The target is a BrnT family toxin from Moraxellaceae, possibly one domain of it: MDCLELFMIFEWDENKNRSNIQKHKVSFDQAKDIFGVQTTIFVQDEIVDGEQRWKAIGTYNGISYLLVVHTYHSDDGEEYIRIISARKLSTGELTRWLS

The starting antibody Fv, numbered sequentially along each chain (H: heavy, L: light; target residues take no prefix): VH: EVQLVQSGAEVKKPGASVKVSCKASGFTSTNYAIHWVRQRPGQGLEWIGWIRMSDGLAMFDPKFQGKARITVDASISTAYLELSRLRSDDTAVYYCSRSRLGYWGQGTLVTVSS VL: AVVMTQTPLSLPVTLGQPASISCKSSQSLVNSYGNTYLNWFQQRPGQSPKRLIYLVSNRSSGVPDRFSGSGSGTDFTLKISRVEAEDLGVYYCWQGTIIPLTFGQGTKLEIK

This is the structural model for those sequences.
């Protein structure tokens, strides 16, 4: 199995999760599921306060694609994904990412 | 201090099942994964699978599908390895481990003999 | 599954001399974030394994500096600069990037 299905530990600010649900109708619990999908694309994003952010683009239900902004760090051999925001891709964005 | 403490040695007959426990203590985070690793007598290390403690998602080496089951009771920081339909070649020391194998339990000897 | 091939499988050494163990993987171990989950373990007789090296080259806490790891991609090396009696045992490489996670066959370090 060549999957990058990682032993990732997910964390997030619950206030941001609630805000994200209100604004984007996506929970971070749903968003984490794209990290287990082989076709998910990982792209470096901006550095904020010395911390490298990443975008993960993938689908958890086979229909809608999500863009999940997160950070990645390793501590004592464990890998952590901190989810910052998650939203559905627009049609234009999807075309650009899947072109 | 940080510890992974496993249940004691087991002697089983062929066809039986066994459930080994692994309790984590002294760790500051409860958001982690537990691995299970087998070592048969005189042989090397074999990864069995792992479980994410937060949601109970488990994955296995295909050769252990149907033989091994990994579960968790997060309320007591304990993971379990259950082996079914034991055969003599299931005789081994079974280890639990955390932090990409950075911390190891003391091992549990499971002996399967007629 | 990713095959991890260690050489040699048996390594007789003289105390005080260097030792080197090779580990080769059948595919790249670099993950999407650029990290390489290649660890080295030591197992002394009758004991649980102990992690020596993680992420190719980082020594775990309490591991003497005579142990060093190096490599990239698919080719990795564990070196012991001066072998001591307490170093006897079996050494394993392991990859943590691609499921199923896999160990090398082990290298037994023994006195000539």

All structures and effects on binding here are a prediction model's informed guesses rather than measurements.

## Mutant 1: L:Pro100

With tyrosine in place of L:Pro100, the mutant ranks about level with the starting design. Neither side chain at this CDR-L3 position keeps a steady contact with the target, which may explain the tie, although H:Arg100 gains a hydrogen bond to the backbone of Phe7. The proline stays.

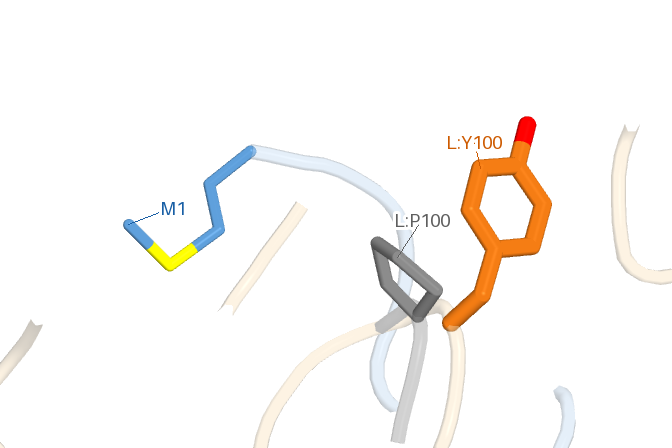
Tyrosine in place of L:Pro100, shown with target Met1, with the old side chain gray, the new one orange and target residues blue. Each close-up shows one of several predicted models, with close polar atoms joined by dashes; the discussion ignores those that don't recur across predictions.

## Mutant 2: L:Ile98 and L:Leu101

Valine in place of L:Ile98 and serine in place of L:Leu101 give a mutant predicted to bind better. In CDR-L3, the isoleucine lay against Asp2, whereas the valine meets Leu4, a more natural partner for a hydrocarbon side chain. The serine still touches Phe7, as the leucine did. Either edit could be responsible, and both enter the best design so far.

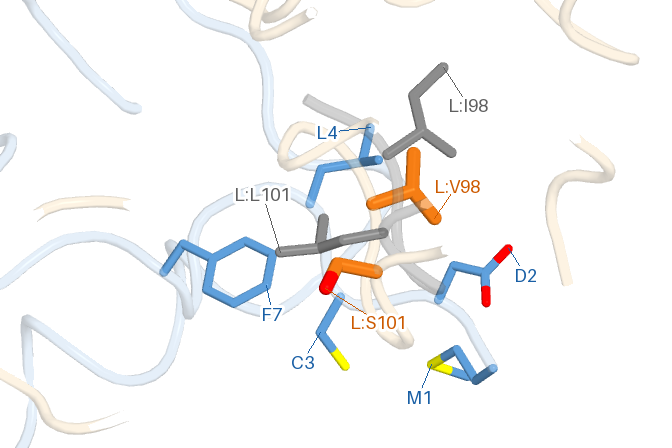
Valine in place of L:Ile98 and serine in place of L:Leu101, with target Asp2, Leu4 and Phe7.

## Mutant 3: H:Met59 and L:Tyr33

This mutant carries valine in place of H:Met59 and aspartate in place of L:Tyr33, and it is far less likely to bind, by the model. The methionine, in CDR-H2, rested on Leu6. The tyrosine, in CDR-L1, nestled among Met8, Phe42, Trp54, His70 and Tyr72 and hydrogen-bonded to His70. The model cannot place the mutant reliably, so its contacts are unknown, but a small charged group seems ill suited to that largely aromatic pocket. Neither edit is kept.

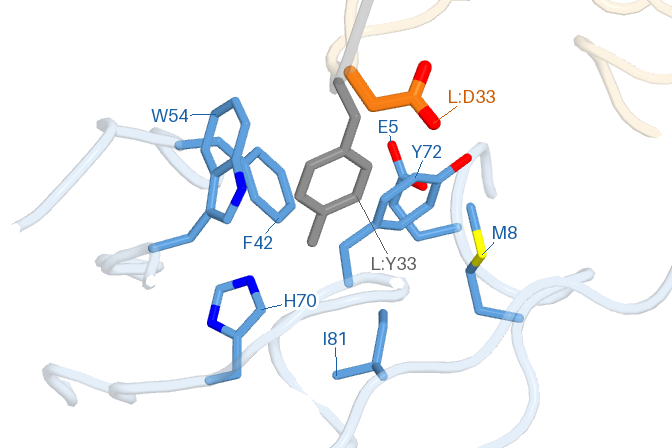
Aspartate in place of L:Tyr33, overlaid on the earlier design's pose, with target Phe42, Trp54, His70 and Tyr72.

## Mutant 4: L:Ser32 and L:Tyr33

Lysine in place of L:Ser32, together with threonine in place of L:Tyr33, ranks much lower than the best design so far. The lysine trades the serine's hydrogen bond to Glu5 for a salt bridge and keeps contact with Phe42. The threonine touches Trp54 and Tyr72 and bonds to Glu79, but loses Met8, Phe42 and His70. L:Asn35 and L:Tyr37 also lose their hydrogen bonds to Tyr72. The new polar contacts probably cannot repay the loss of the ring, and both edits are dropped.

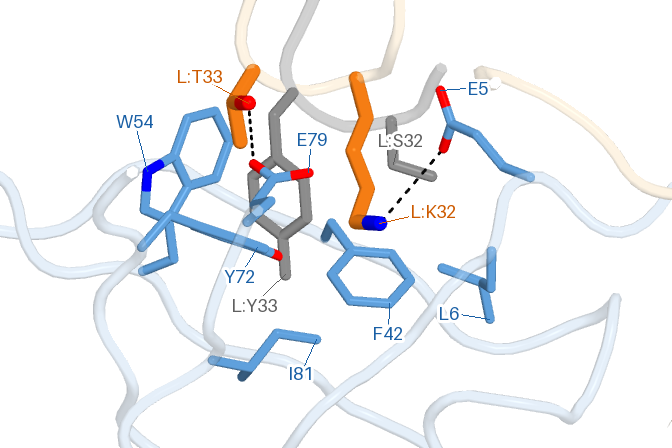
Lysine in place of L:Ser32 and threonine in place of L:Tyr33, with target Glu5, Phe42, Trp54, Tyr72 and Glu79.

## Mutant 5: L:Ser32, L:Tyr37 and L:Ile99

The edits are proline in place of L:Ser32, glutamine in place of L:Tyr37 and alanine in place of L:Ile99. Together they make binding more likely, by the model. The proline gives up the Glu5 hydrogen bond and lies against Leu4 and Phe42, nonpolar partners that suit its ring. The glutamine keeps the bond to Glu79 and exchanges the one to Tyr72 for one to the Gly77 backbone. The alanine retains Phe7 but loses Leu6. In the framework, L:Arg51 gains a salt bridge with Asp76. The credit cannot be divided, and all three edits go forward.

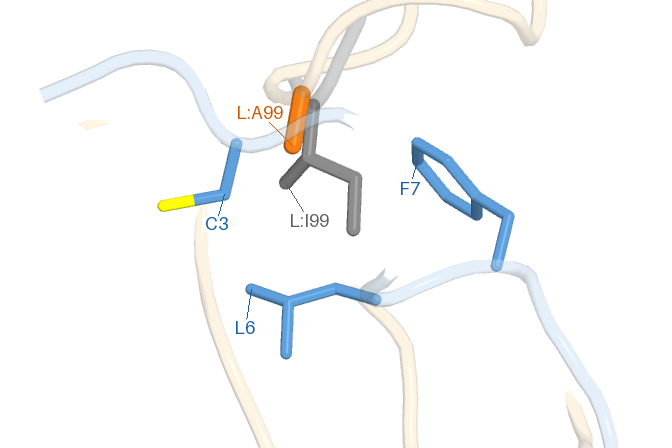
Alanine in place of L:Ile99, with target Leu6 and Phe7.

## Mutant 6: H:Asn31, H:Ser99 and L:Tyr33

Predicted binding is far worse with arginine in place of H:Asn31, asparagine in place of H:Ser99 and valine in place of L:Tyr33. H:Asn31, in CDR-H1, touched Ile9 and bonded to the Phe10 backbone, while H:Ser99, in CDR-H3, only grazed Asp76 and Glu78. No dependable structure emerges for the mutant. Valine is nonpolar, but it can neither span the tyrosine's pocket nor bond to His70, making it a plausible culprit. All three edits are discarded.

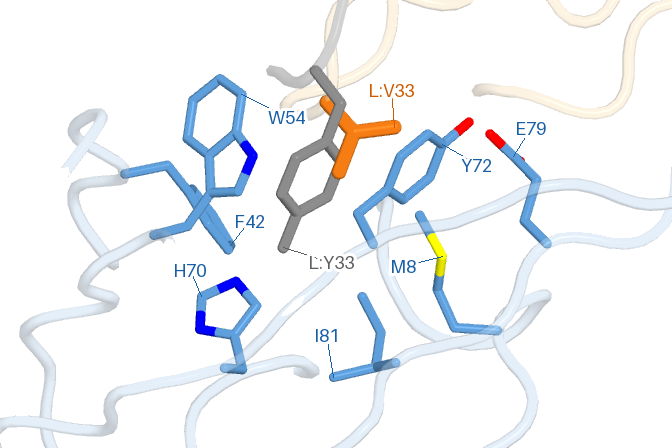
Valine in place of L:Tyr33, superimposed on the earlier design's pose, with target Met8, Phe42, Trp54, His70 and Tyr72.

## Mutant 7: H:Ser99, H:Arg100 and L:Pro32

Combining arginine in place of H:Ser99, aspartate in place of H:Arg100 and aspartate in place of L:Pro32 yields a mutant that ranks lower. The new arginine forms salt bridges with Asp75 and Asp76. H:Asp100, however, loses the old arginine's contact with Phe7 and salt bridge to Glu79, and brings negative charge close to Glu78 and Glu79. L:Asp32 keeps Phe42 but loses Leu4. Repulsion from the acidic loop may contribute, and the best design so far is unchanged.

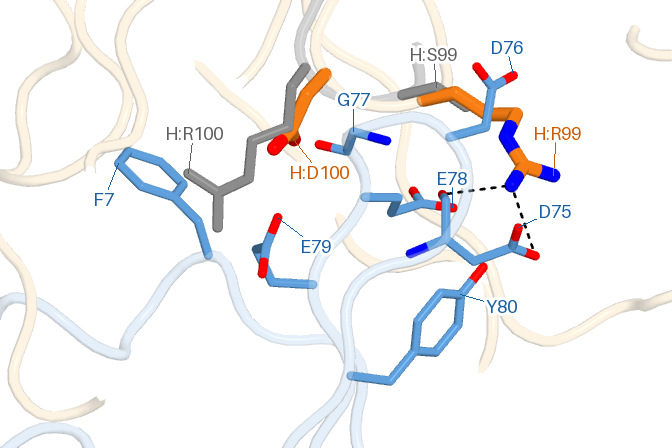
Arginine in place of H:Ser99 and aspartate in place of H:Arg100, with target Asp75, Asp76, Glu78 and Glu79.

## Mutant 8: H:Ser99 and L:Asn31

Here arginine in place of H:Ser99 is paired with valine in place of L:Asn31, and the mutant is predicted to bind much worse. The arginine again forms a salt bridge with Asp75. The valine, in CDR-L1, cannot reproduce the asparagine's hydrogen bond to Glu79 and merely brushes Leu4. Elsewhere, H:Trp47 loses Phe7 and H:Arg52 loses Phe10. The missing polar bond may matter, but the arginine could also be at fault, since both mutants carrying it rank lower. Neither edit is retained.

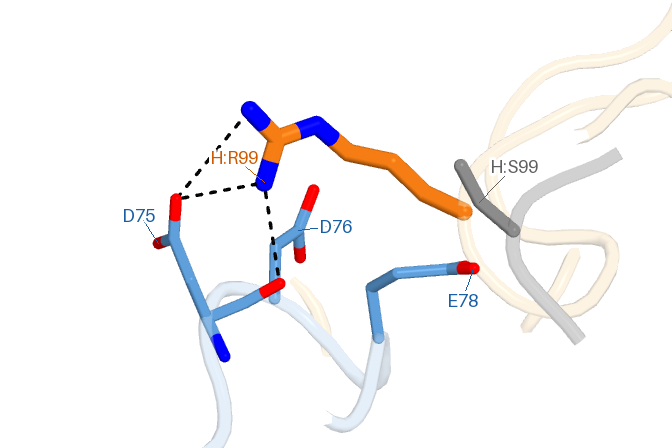
Arginine in place of H:Ser99, with target Asp75, Asp76 and Glu78.

## Mutant 9: H:Arg100

Serine in place of H:Arg100, on its own, ranks higher. The Glu79 salt bridge and the Phe7 contacts disappear. The serine keeps the backbone hydrogen bond to Glu78, stays against Gly77 and adds a bond to that glycine's backbone, while L:Leu55 also reaches Gly77. A small neutral side chain may let the target's loop settle more comfortably, without the repulsion that aspartate brings. The serine joins the best design so far.

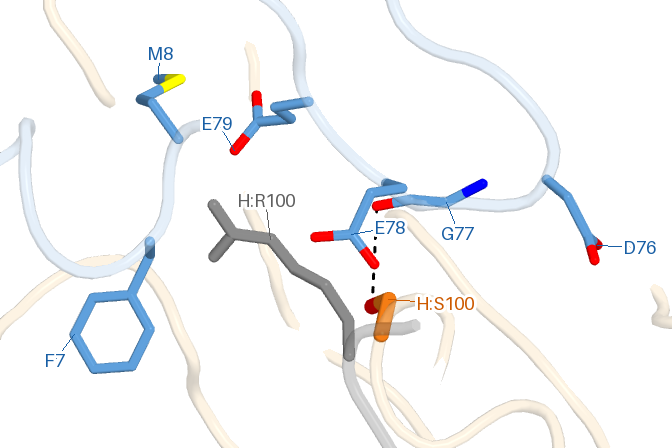
Serine in place of H:Arg100, with target Phe7, Gly77, Glu78 and Glu79.

## Mutant 10: H:Tyr103

Tryptophan in place of H:Tyr103 leaves predicted binding essentially unchanged. Both rings only skim Asp76, so this CDR-H3 position seems to offer little surface for a larger aromatic to use. A few contacts elsewhere come and go, and the tyrosine is kept.

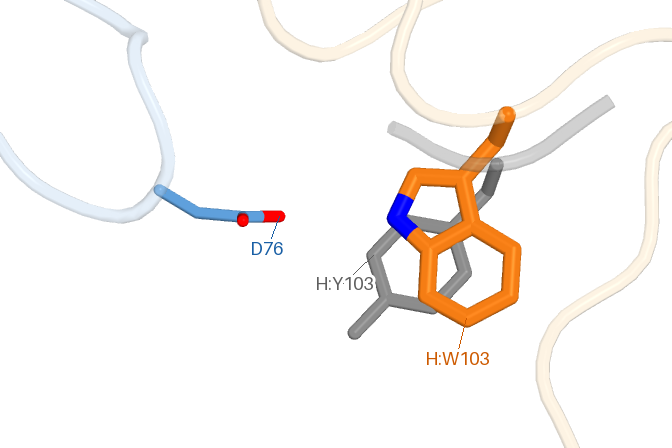
Tryptophan in place of H:Tyr103, with target Asp76.

## Mutant 11: L:Pro32

With leucine in place of L:Pro32, the design is less likely to bind, by the model. Leucine meets the same Leu4 and Phe42, and L:Tyr33 even gains Leu4, so the contacts do not explain the decline. Proline restricts the backbone and may help hold the neighboring tyrosine in position. It stays.

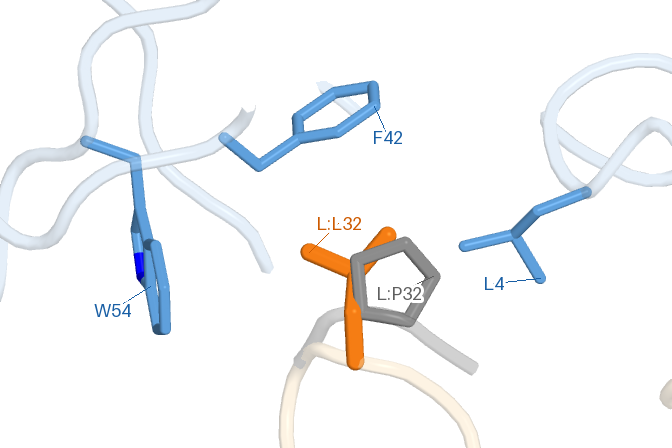
Leucine in place of L:Pro32, with target Leu4, Phe42 and Trp54.

## Mutant 12: H:Trp50 and L:Val98

A mutant with proline in place of H:Trp50 and phenylalanine in place of L:Val98 ranks about the same as the best design so far. The proline, in CDR-H2, keeps Phe7 but loses Leu6. The phenylalanine reaches Leu4 and Leu6, whereas the valine had by now returned to Asp2. The antibody shifts on the target, with H:Ala33 and H:Met59 taking over from H:His35 and H:Trp47 around Phe7. Gains and losses may cancel, and neither edit is adopted.

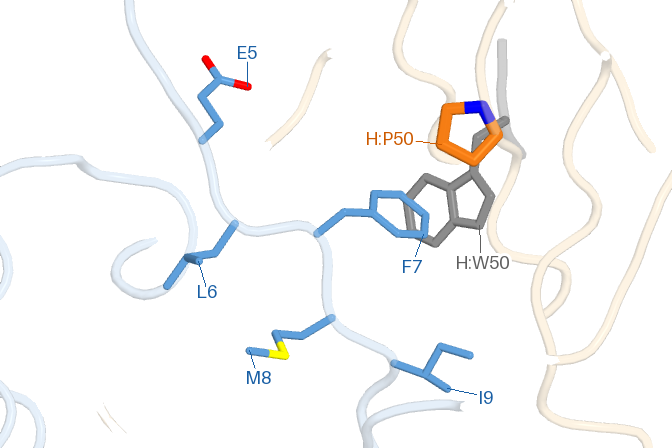
Proline in place of H:Trp50, with target Leu6 and Phe7.

## Mutant 13: L:Pro32 and L:Ser101

Serine in place of L:Pro32 and leucine in place of L:Ser101, both starting residues, are predicted to bind worse. The serine hydrogen-bonds to Glu5 and keeps Phe42 but loses Leu4. The leucine touches Phe7 as the serine did, while H:His35 loses that contact. The result fits a preference for proline at L:32, though the leucine may share the blame. Both reversions are set aside.

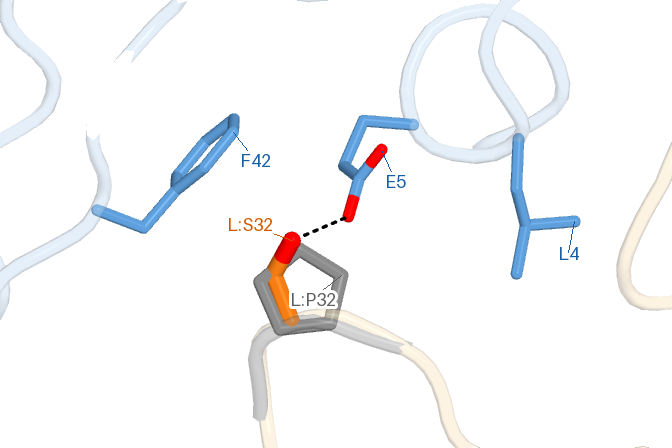
Serine in place of L:Pro32, with target Leu4, Glu5 and Phe42.

## Mutant 14: H:Leu57 and L:Thr97

Histidine in place of H:Leu57 plus leucine in place of L:Thr97 lifts the design higher in the ranking. In CDR-H2, a nonpolar side chain against Glu5 gives way to one that hydrogen-bonds to it. In CDR-L3, a threonine that scarcely reached Phe7 becomes a leucine against Leu6, which H:Trp50 and H:Met59 release. Each edit appears to match its partner's chemistry better, though neither is tested alone. Both are carried forward.

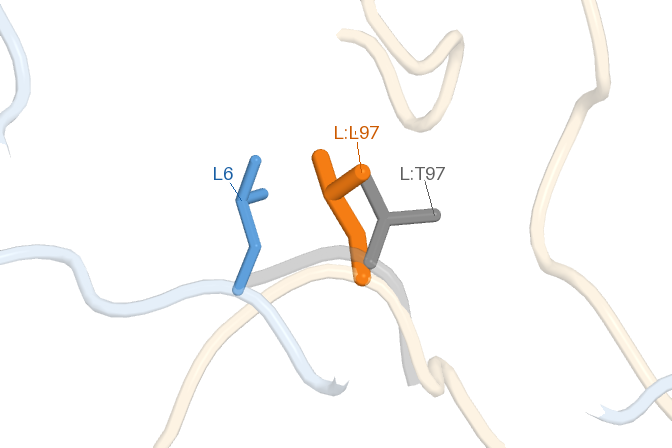
Leucine in place of L:Thr97, with target Leu6.

## Mutant 15: H:Tyr32 and L:Tyr33

Asparagine in place of H:Tyr32 and glutamate in place of L:Tyr33 leave the mutant far less likely to bind, by the model. The CDR-H1 position makes only glancing contact with Ile9 before and after. The glutamate keeps just Tyr72 from the pocket and sits near the like-charged Glu79, while L:Asn31 and L:Asn35 lose their bonds to Tyr72. Losing L:Tyr33 is the likelier cause, and neither edit survives.

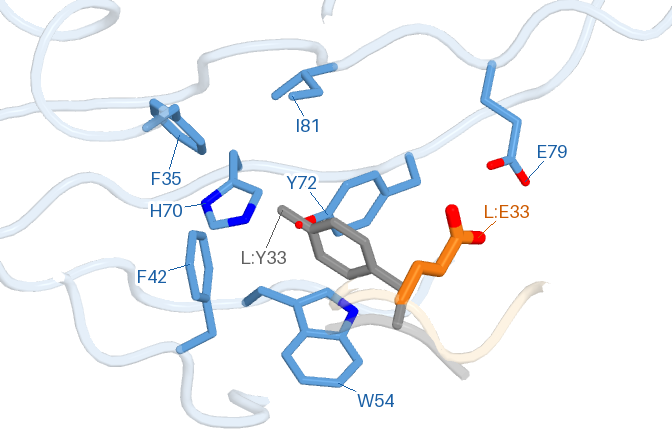
Glutamate in place of L:Tyr33, with target Phe42, Trp54, His70, Tyr72 and Glu79.

## The final design

The overall best is mutant 14, which accumulates the edits of mutants 2, 5, 9 and 14. It ranks far higher than the start, with a confidently modeled interface: VH: EVQLVQSGAEVKKPGASVKVSCKASGFTSTNYAIHWVRQRPGQGLEWIGWIRMSDGHAMFDPKFQGKARITVDASISTAYLELSRLRSDDTAVYYCSRSSLGYWGQGTLVTVSS VL: AVVMTQTPLSLPVTLGQPASISCKSSQSLVNPYGNTQLNWFQQRPGQSPKRLIYLVSNRSSGVPDRFSGSGSGTDFTLKISRVEAEDLGVYYCWQGLVAPSTFGQGTKLEIK

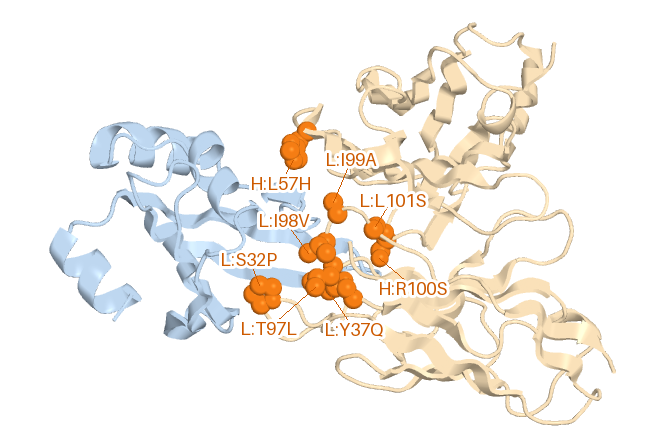
The whole final complex, with the target pale blue, the binder pale orange and side chains that differ from the start as orange spheres.

The predictions most strongly favor keeping L:Tyr33 in the pocket formed by target Met8, Phe42, Trp54, His70, Tyr72 and Ile81. Every mutant replacing it ranks far lower, although each also carries another edit. Beside it, they favor proline at L:32 and polar residues at L:31, L:35 and L:37 that can bond to Tyr72 or Glu79.

Near the target's N-terminus, the favored design surrounds Phe7 with H:His35, H:Trp47, H:Trp50, H:Met59 and the small L:Ala99 and L:Ser101, though this arrangement seems adaptable. It meets Leu4 and Leu6 with nonpolar L:Val98 and L:Leu97, and Glu5 with hydrogen-bonding H:His57. H:Asn31 and H:Arg52 bond to the backbone of Phe10 and Met8, and H:Asp55 pairs with Lys32.

At the acidic loop from Asp75 to Glu79, the predictions favor small serines at H:99 and H:100 that bond to the backbone, with L:Arg51 pairing with Asp76. They argue against shrinking or charging L:Tyr33, placing acids near Glu78 and Glu79, and assuming that an extra salt bridge will help.